# Interface replacements in a minibinder against phage T7 Ocr

The binder covers a largely hydrophobic surface of Ocr, a DNA-mimicking protein from Escherichia phage T7, where aromatic and aliphatic side chains on helices are bordered by loops rich in acidic residues.

Target sequence: MAMSNMTYNNVFDHAYEMLKENIRYDDIRDTDDLHDAIHMAADNAVPHYYADIFSVMASEGIDLEFEDSGLMPDTKDVIRILQARIYEQLTIDLWEDAEDLLNEYLEEVEEYEEDEE

Starting binder sequence: PPLSEMTLEELLALQAELFNQVVEVQDLLMNATSSKDKEKYEDEIASIFVVGIKVKIEIRKLQ

Predicted starting complex, target first:
Amino acid sequence: MAMSNMTYNNVFDHAYEMLKENIRYDDIRDTDDLHDAIHMAADNAVPHYYADIFSVMASEGIDLEFEDSGLMPDTKDVIRILQARIYEQLTIDLWEDAEDLLNEYLEEVEEYEEDEE
Amino acid sequence: PPLSEMTLEELLALQAELFNQVVEVQDLLMNATSSKDKEKYEDEIASIFVVGIKVKIEIRKLQ
């Protein structure tokens, strides 16, 4: 439990910093453009942690939920299930912070542009 | 041999080997420069996870 939470927190922190960078680098100013930035951040972060995710499965049994769901593990199904569950939770959590990150960026930009008028 | 015929010690050893394989393939994935190689390594990781789930199921039966 604590180890699995620490692993997820590391994935989230990695994705959070990438989202923060995506907002600034792409000059995102509209919430409609946050969707792609969030998914890109998640897509880039998760592969760094496959070994840690495996360790959680081995110790805590993430695969028990696969058994209870009635899904049969094969190569494609396992990947899709793991990706969908991790990415779904990750994008939900990133959205909770994304509007604040965007508003902080917009405030900085507006302050800077106002001073230059 | 079939996983159902393995001892707990053998299953735990296999689980450790699968973890080492994930670490190795993850490193290859992170250093891959083509989308073809990245897809190959993602598929390899998925295959290792499938075996890992089956191993965990068998370990749980013995505990």

The 63-residue binder meets this surface with two helices. Each mutant is made from the best design so far, the parent, and compared with it. All structures and outcomes here are predictions, with no measured affinities to support them.

(1) Replacing A with L at position 46 and V with R at position 50 makes the design more likely to bind, by the model. On binder helix 2, L46 rests against target K76, whereas alanine met target I79. R50 gives up valine's packing against target D74 and only grazes M72 and T75. These contacts do not clearly explain the gain. Both replacements are carried forward.

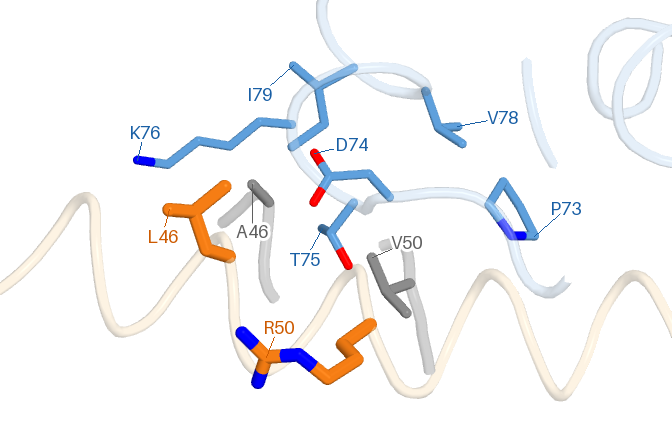
A to L at 46 and V to R at 50 near target D74, K76 and I79, with old side chains gray, new ones orange and target residues blue. In every panel, a dashed line is a polar contact in that particular model; some don't hold up in repeat predictions, and the text doesn't count them.

(2) With V to I at position 22 and G to L at position 52, predicted binding becomes far less likely. The model cannot place the mutant reliably. In the parent, V22 on helix 1 sits against target Y50, A51 and F54, while G52 on helix 2 skims target F54 and M57. Added bulk at either site may crowd the interface.

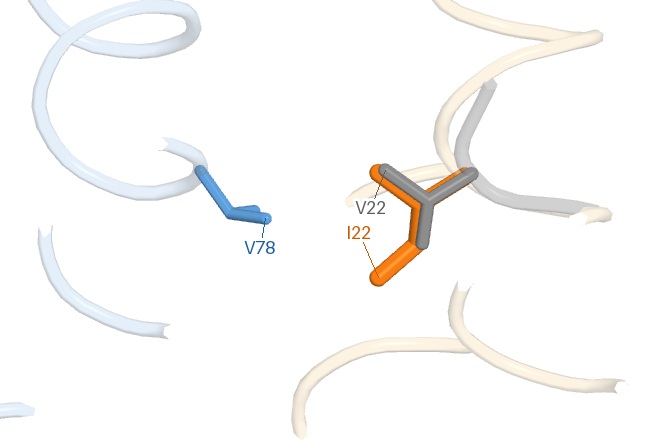
V to I at 22 near target V78, with the parent overlaid on the mutant's pose.

(3) The mutant carrying Q to M at position 26 and I to F at position 45 is much less likely to bind in the model. No dependable pose emerges. Binder Q26 donates or accepts hydrogen bonds at the backbone of target Y50 and A51, a role methionine fills poorly. Binder I45 lies against target Y50, where a ring may not fit. Either replacement could be responsible.

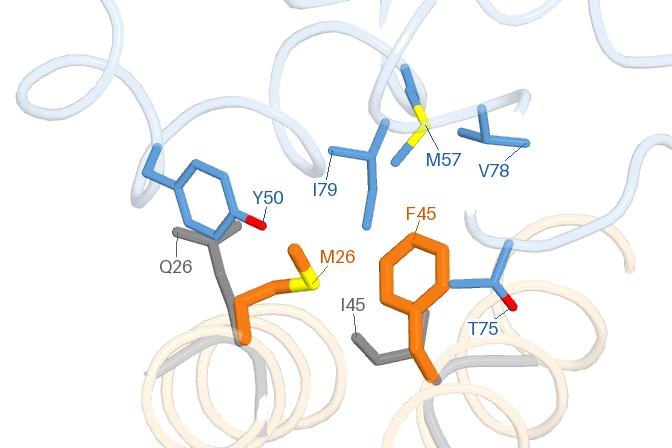
Q to M at 26 and I to F at 45, with target Y50, M57 and I79 and the parent overlaid on the mutant's pose.

(4) R to K at position 60 leaves the computed likelihood of binding about the same. Near the end of helix 2, arginine only brushes target L64 and E67, while lysine forms a salt bridge with E67. This peripheral charge pair seems to add little, and the parent stays.

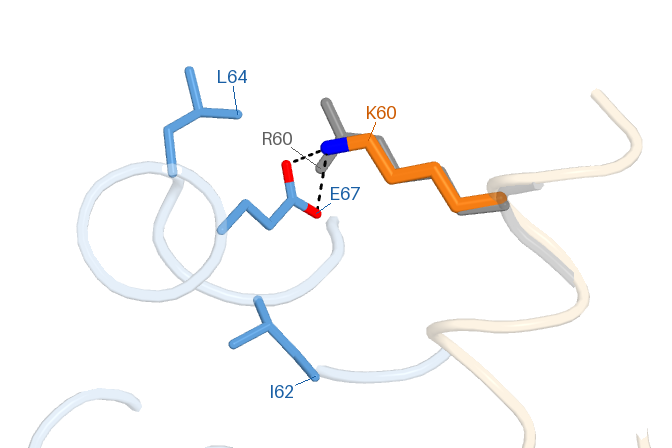
R to K at 60 beside target I62, L64 and E67.

(5) V to L at position 22 together with L to D at position 46 makes binding less likely, by the model. L22 keeps valine's target partners, and D46 forms a salt bridge with target K76, but binder L29 loses contact with target Y50. The larger leucine may disturb helix 1 packing, or the salt bridge may not repay the loss of hydrophobic surface.

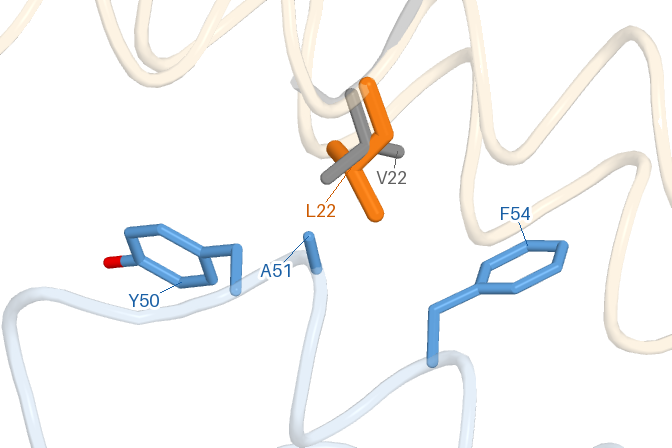
V to L at 22 beside target Y50, A51 and F54.

(6) After I to F at position 53, the model finds binding far less likely. The binder's isoleucine, on helix 2, contacts target I62, M72, P73, T75 and V78. Phenylalanine loses M72 and P73, suggesting that the rigid ring fits this loop surface poorly in the current parent.

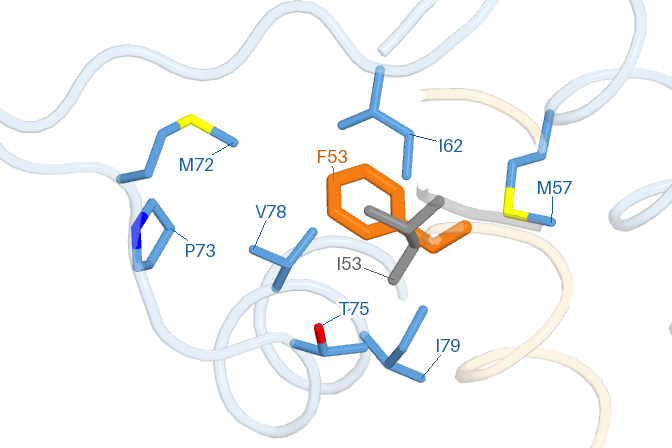
I to F at 53 among target I62, M72, P73, T75 and V78.

(7) A mutant with F to W at position 19 and R to Y at position 60 is predicted to be about as likely to bind as the parent. On helix 1, W19 remains against target F54 and hydrogen-bonds to S55 and the A51 backbone. Y60 has no stable target contact. A larger aromatic residue appears tolerable at 19, but neither replacement is kept.

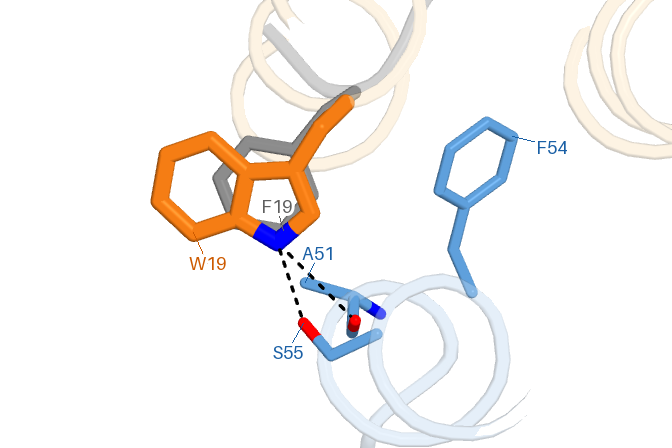
F to W at 19 beside target A51, F54 and S55.

(8) With Q to E at position 26 and K to R at position 56, predicted binding becomes more likely. E26 retains the hydrogen bonds to the backbone of target Y50 and A51 and adds packing against Y50. These residues begin a helix, where exposed backbone NH groups generally suit a carboxylate. R56 exchanges a hydrogen bond to the target A58 backbone for a salt bridge with E67. This mutant becomes the parent.

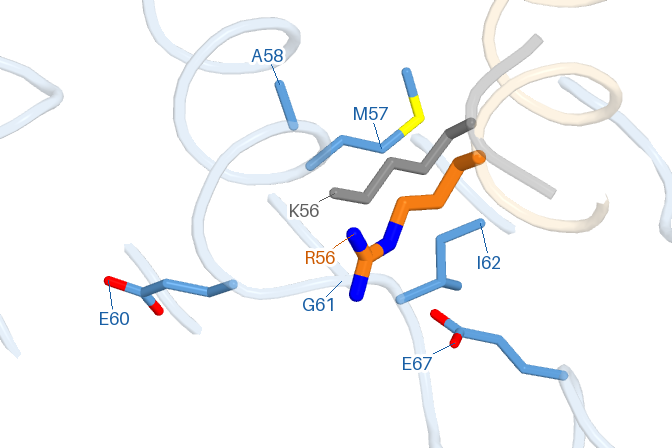
K to R at 56 near target M57, A58, I62 and E67.

(9) R to K at position 56 makes the design slightly more likely to bind, by the model. The restored lysine gives up the salt bridge, hydrogen-bonds to the backbone of target M57 and S59, and lies against L64. This new parent differs from mutant 1 only by E26, which identifies glutamate as the source of the preceding gain.

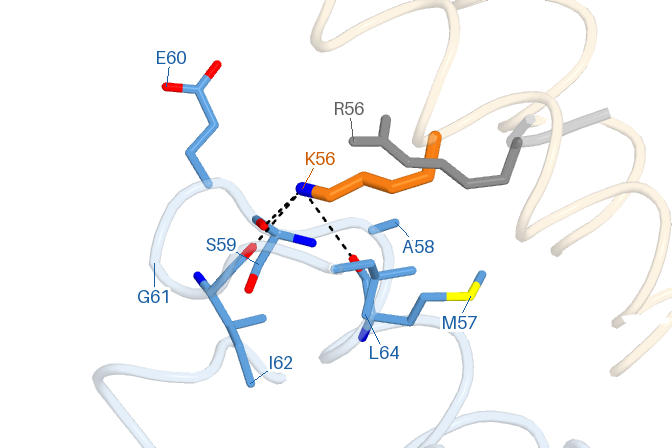
R to K at 56 near target M57, S59 and L64.

(10) Combining F to L at position 19 with E to Y at position 26 sharply lowers the modelled likelihood of binding. The binder's placement becomes uncertain. The replacements remove both the ring that meets target S4, A51 and F54 and the carboxylate that binds the target backbone, so their effects cannot be separated.

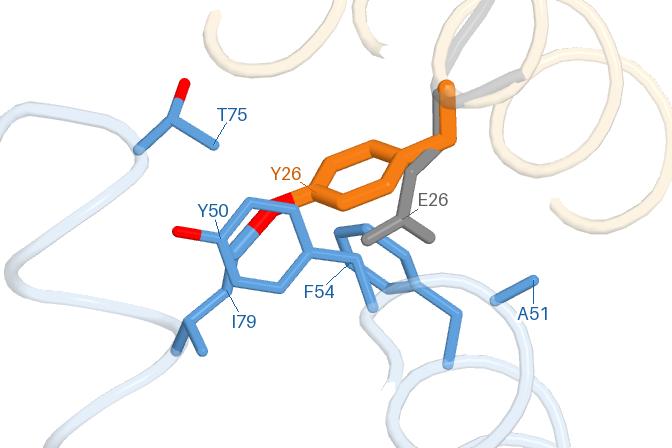
E to Y at 26, with target Y50, A51 and F54 and the parent overlaid on the mutant's pose.

(11) G to S at position 52 and K to L at position 56 leave predicted binding about as likely as before. S52 settles against target F54, and L56 meets target F66 in place of lysine's backbone hydrogen bonds. Position 52 evidently has room for a small side chain, and new packing may offset the lost bonds. The parent is retained.

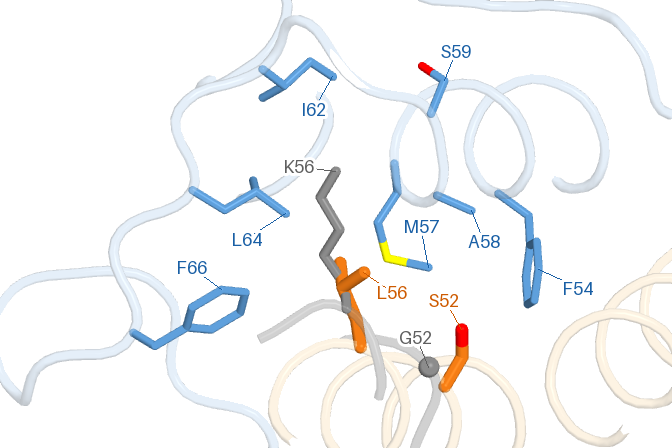
G to S at 52 and K to L at 56 near target F54, M57 and F66.

(12) The model rates E to Y at position 26 with R to K at position 50 as far less likely to bind. It finds no reliable arrangement for the complex. In the parent, R50 leans on target D74 and hydrogen-bonds to the T75 backbone. Losing it may matter, although the tyrosine shared with mutant 10 is the likelier cause.

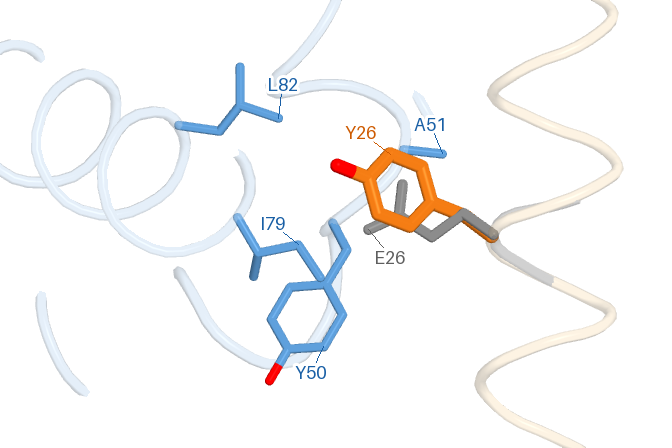
E to Y at 26, with target Y50, A51, I79 and L82 and the parent overlaid on the mutant's pose.

(13) With E to Q at position 26 and R to V at position 50, the design is less likely to bind, by the model. Q26 still hydrogen-bonds to the target backbone, while V50 lies against target P73, D74, T75 and V78 without arginine's hydrogen bond. The pose shifts, and binder F49 loses target I79 and L82. The result agrees with the preference for E26 but does not isolate R50.

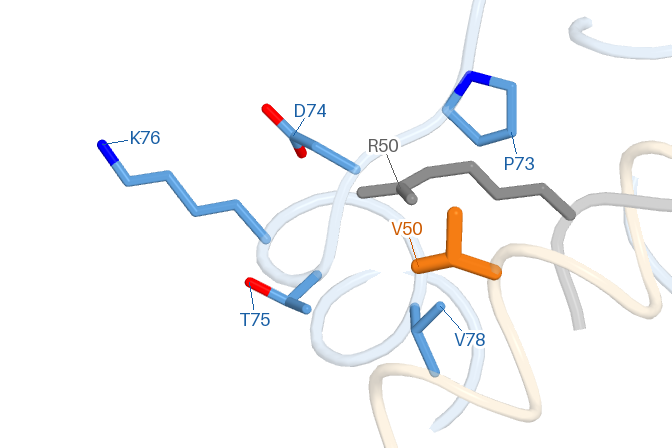
R to V at 50 beside target P73, D74, T75 and V78.

(14) I to F at position 53 with K to T at position 56 barely changes the predicted likelihood of binding. F53 now contacts target M57, L64, E67, L71 and L82, and T56 meets target A58 and L64. The contrast with mutant 6 suggests that the ring's fit depends on its surroundings, perhaps the shorter residue at 56 or the presence of E26. Neither replacement is kept.

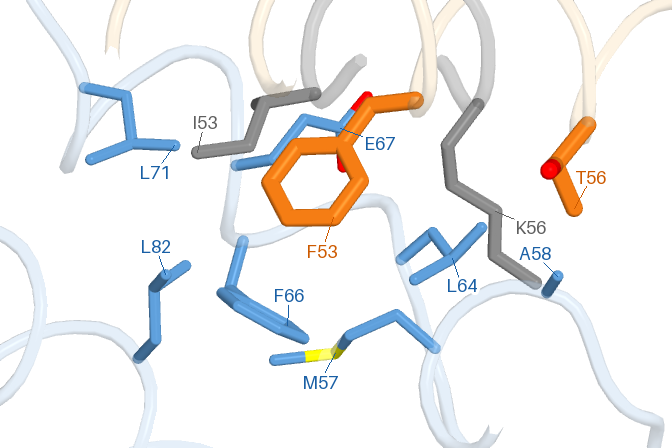
I to F at 53 and K to T at 56 among target M57, A58, L64 and L82.

(15) T in place of F at position 19 makes binding less likely in the model. Threonine keeps contact with target F54 but loses S4 and A51. Given the tolerance for tryptophan, this site probably needs a broad side chain to cover the target helix.

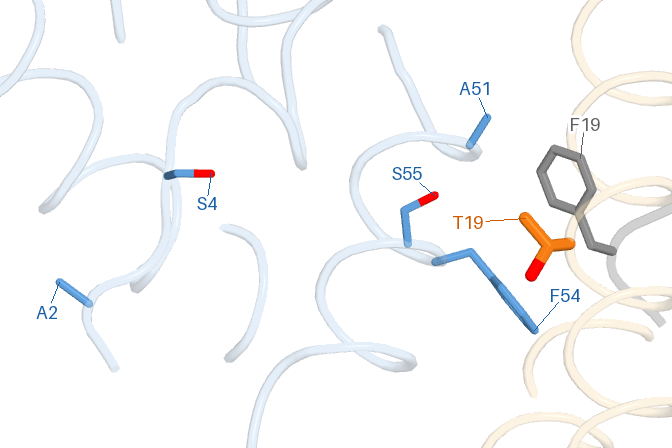
F to T at 19 near target S4, A51 and F54.

(16) For E to F at position 26 with I to L at position 53, the model finds binding much less likely. The mutant has no well-defined pose. Leucine may alter packing against target M57, F66 and L82, but phenylalanine's inability to replace the hydrogen bonds of E26 matches the earlier pattern at that site. The parent stands.

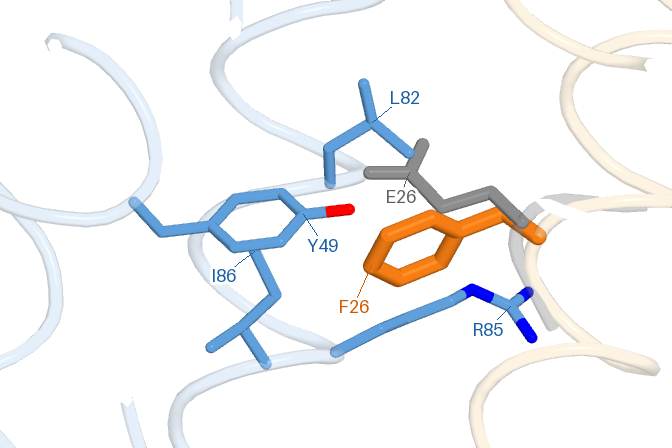
E to F at 26, with target Y49, L82, R85 and I86 and the parent overlaid on the mutant's pose.

The best design overall is mutant 9, which the model finds far more likely to bind than the starting design. It carries Q to E at position 26, A to L at position 46 and V to R at position 50.

Final binder sequence: PPLSEMTLEELLALQAELFNQVVEVEDLLMNATSSKDKEKYEDEILSIFRVGIKVKIEIRKLQ

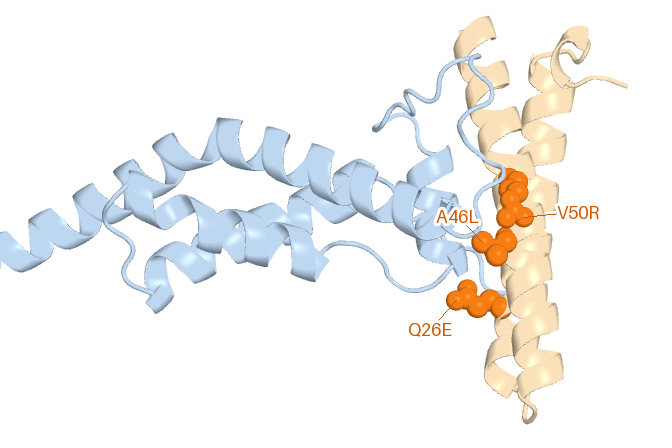
The final complex, with the target pale blue, the binder pale orange and side chains that differ from the start as orange spheres.

The predictions favor a hydrophobic core with polar anchors at its edges. Binder L18, F19, V22, L29, I45 and F49 cover the region around target Y50 and F54, with an aromatic residue preferred at 19. Binder I53 extends this core to target M57, F66 and L82. The clearest preference is glutamate at 26, hydrogen-bonded to the backbone of target Y50 and A51. Binder L46 and R50 are favored as a pair beside the target loop from D74 to K76. Lysine has a slight edge over arginine at 56, although positions 56 and 60 are both fairly tolerant.

The predictions argue against threonine at 19 and against methionine or aromatic residues at 26, though those at 26 appear only alongside other replacements. Added bulk at 22, a large residue at 52 and a ring at 53 call for caution, and new salt bridges at the rim bring no evident predicted benefit.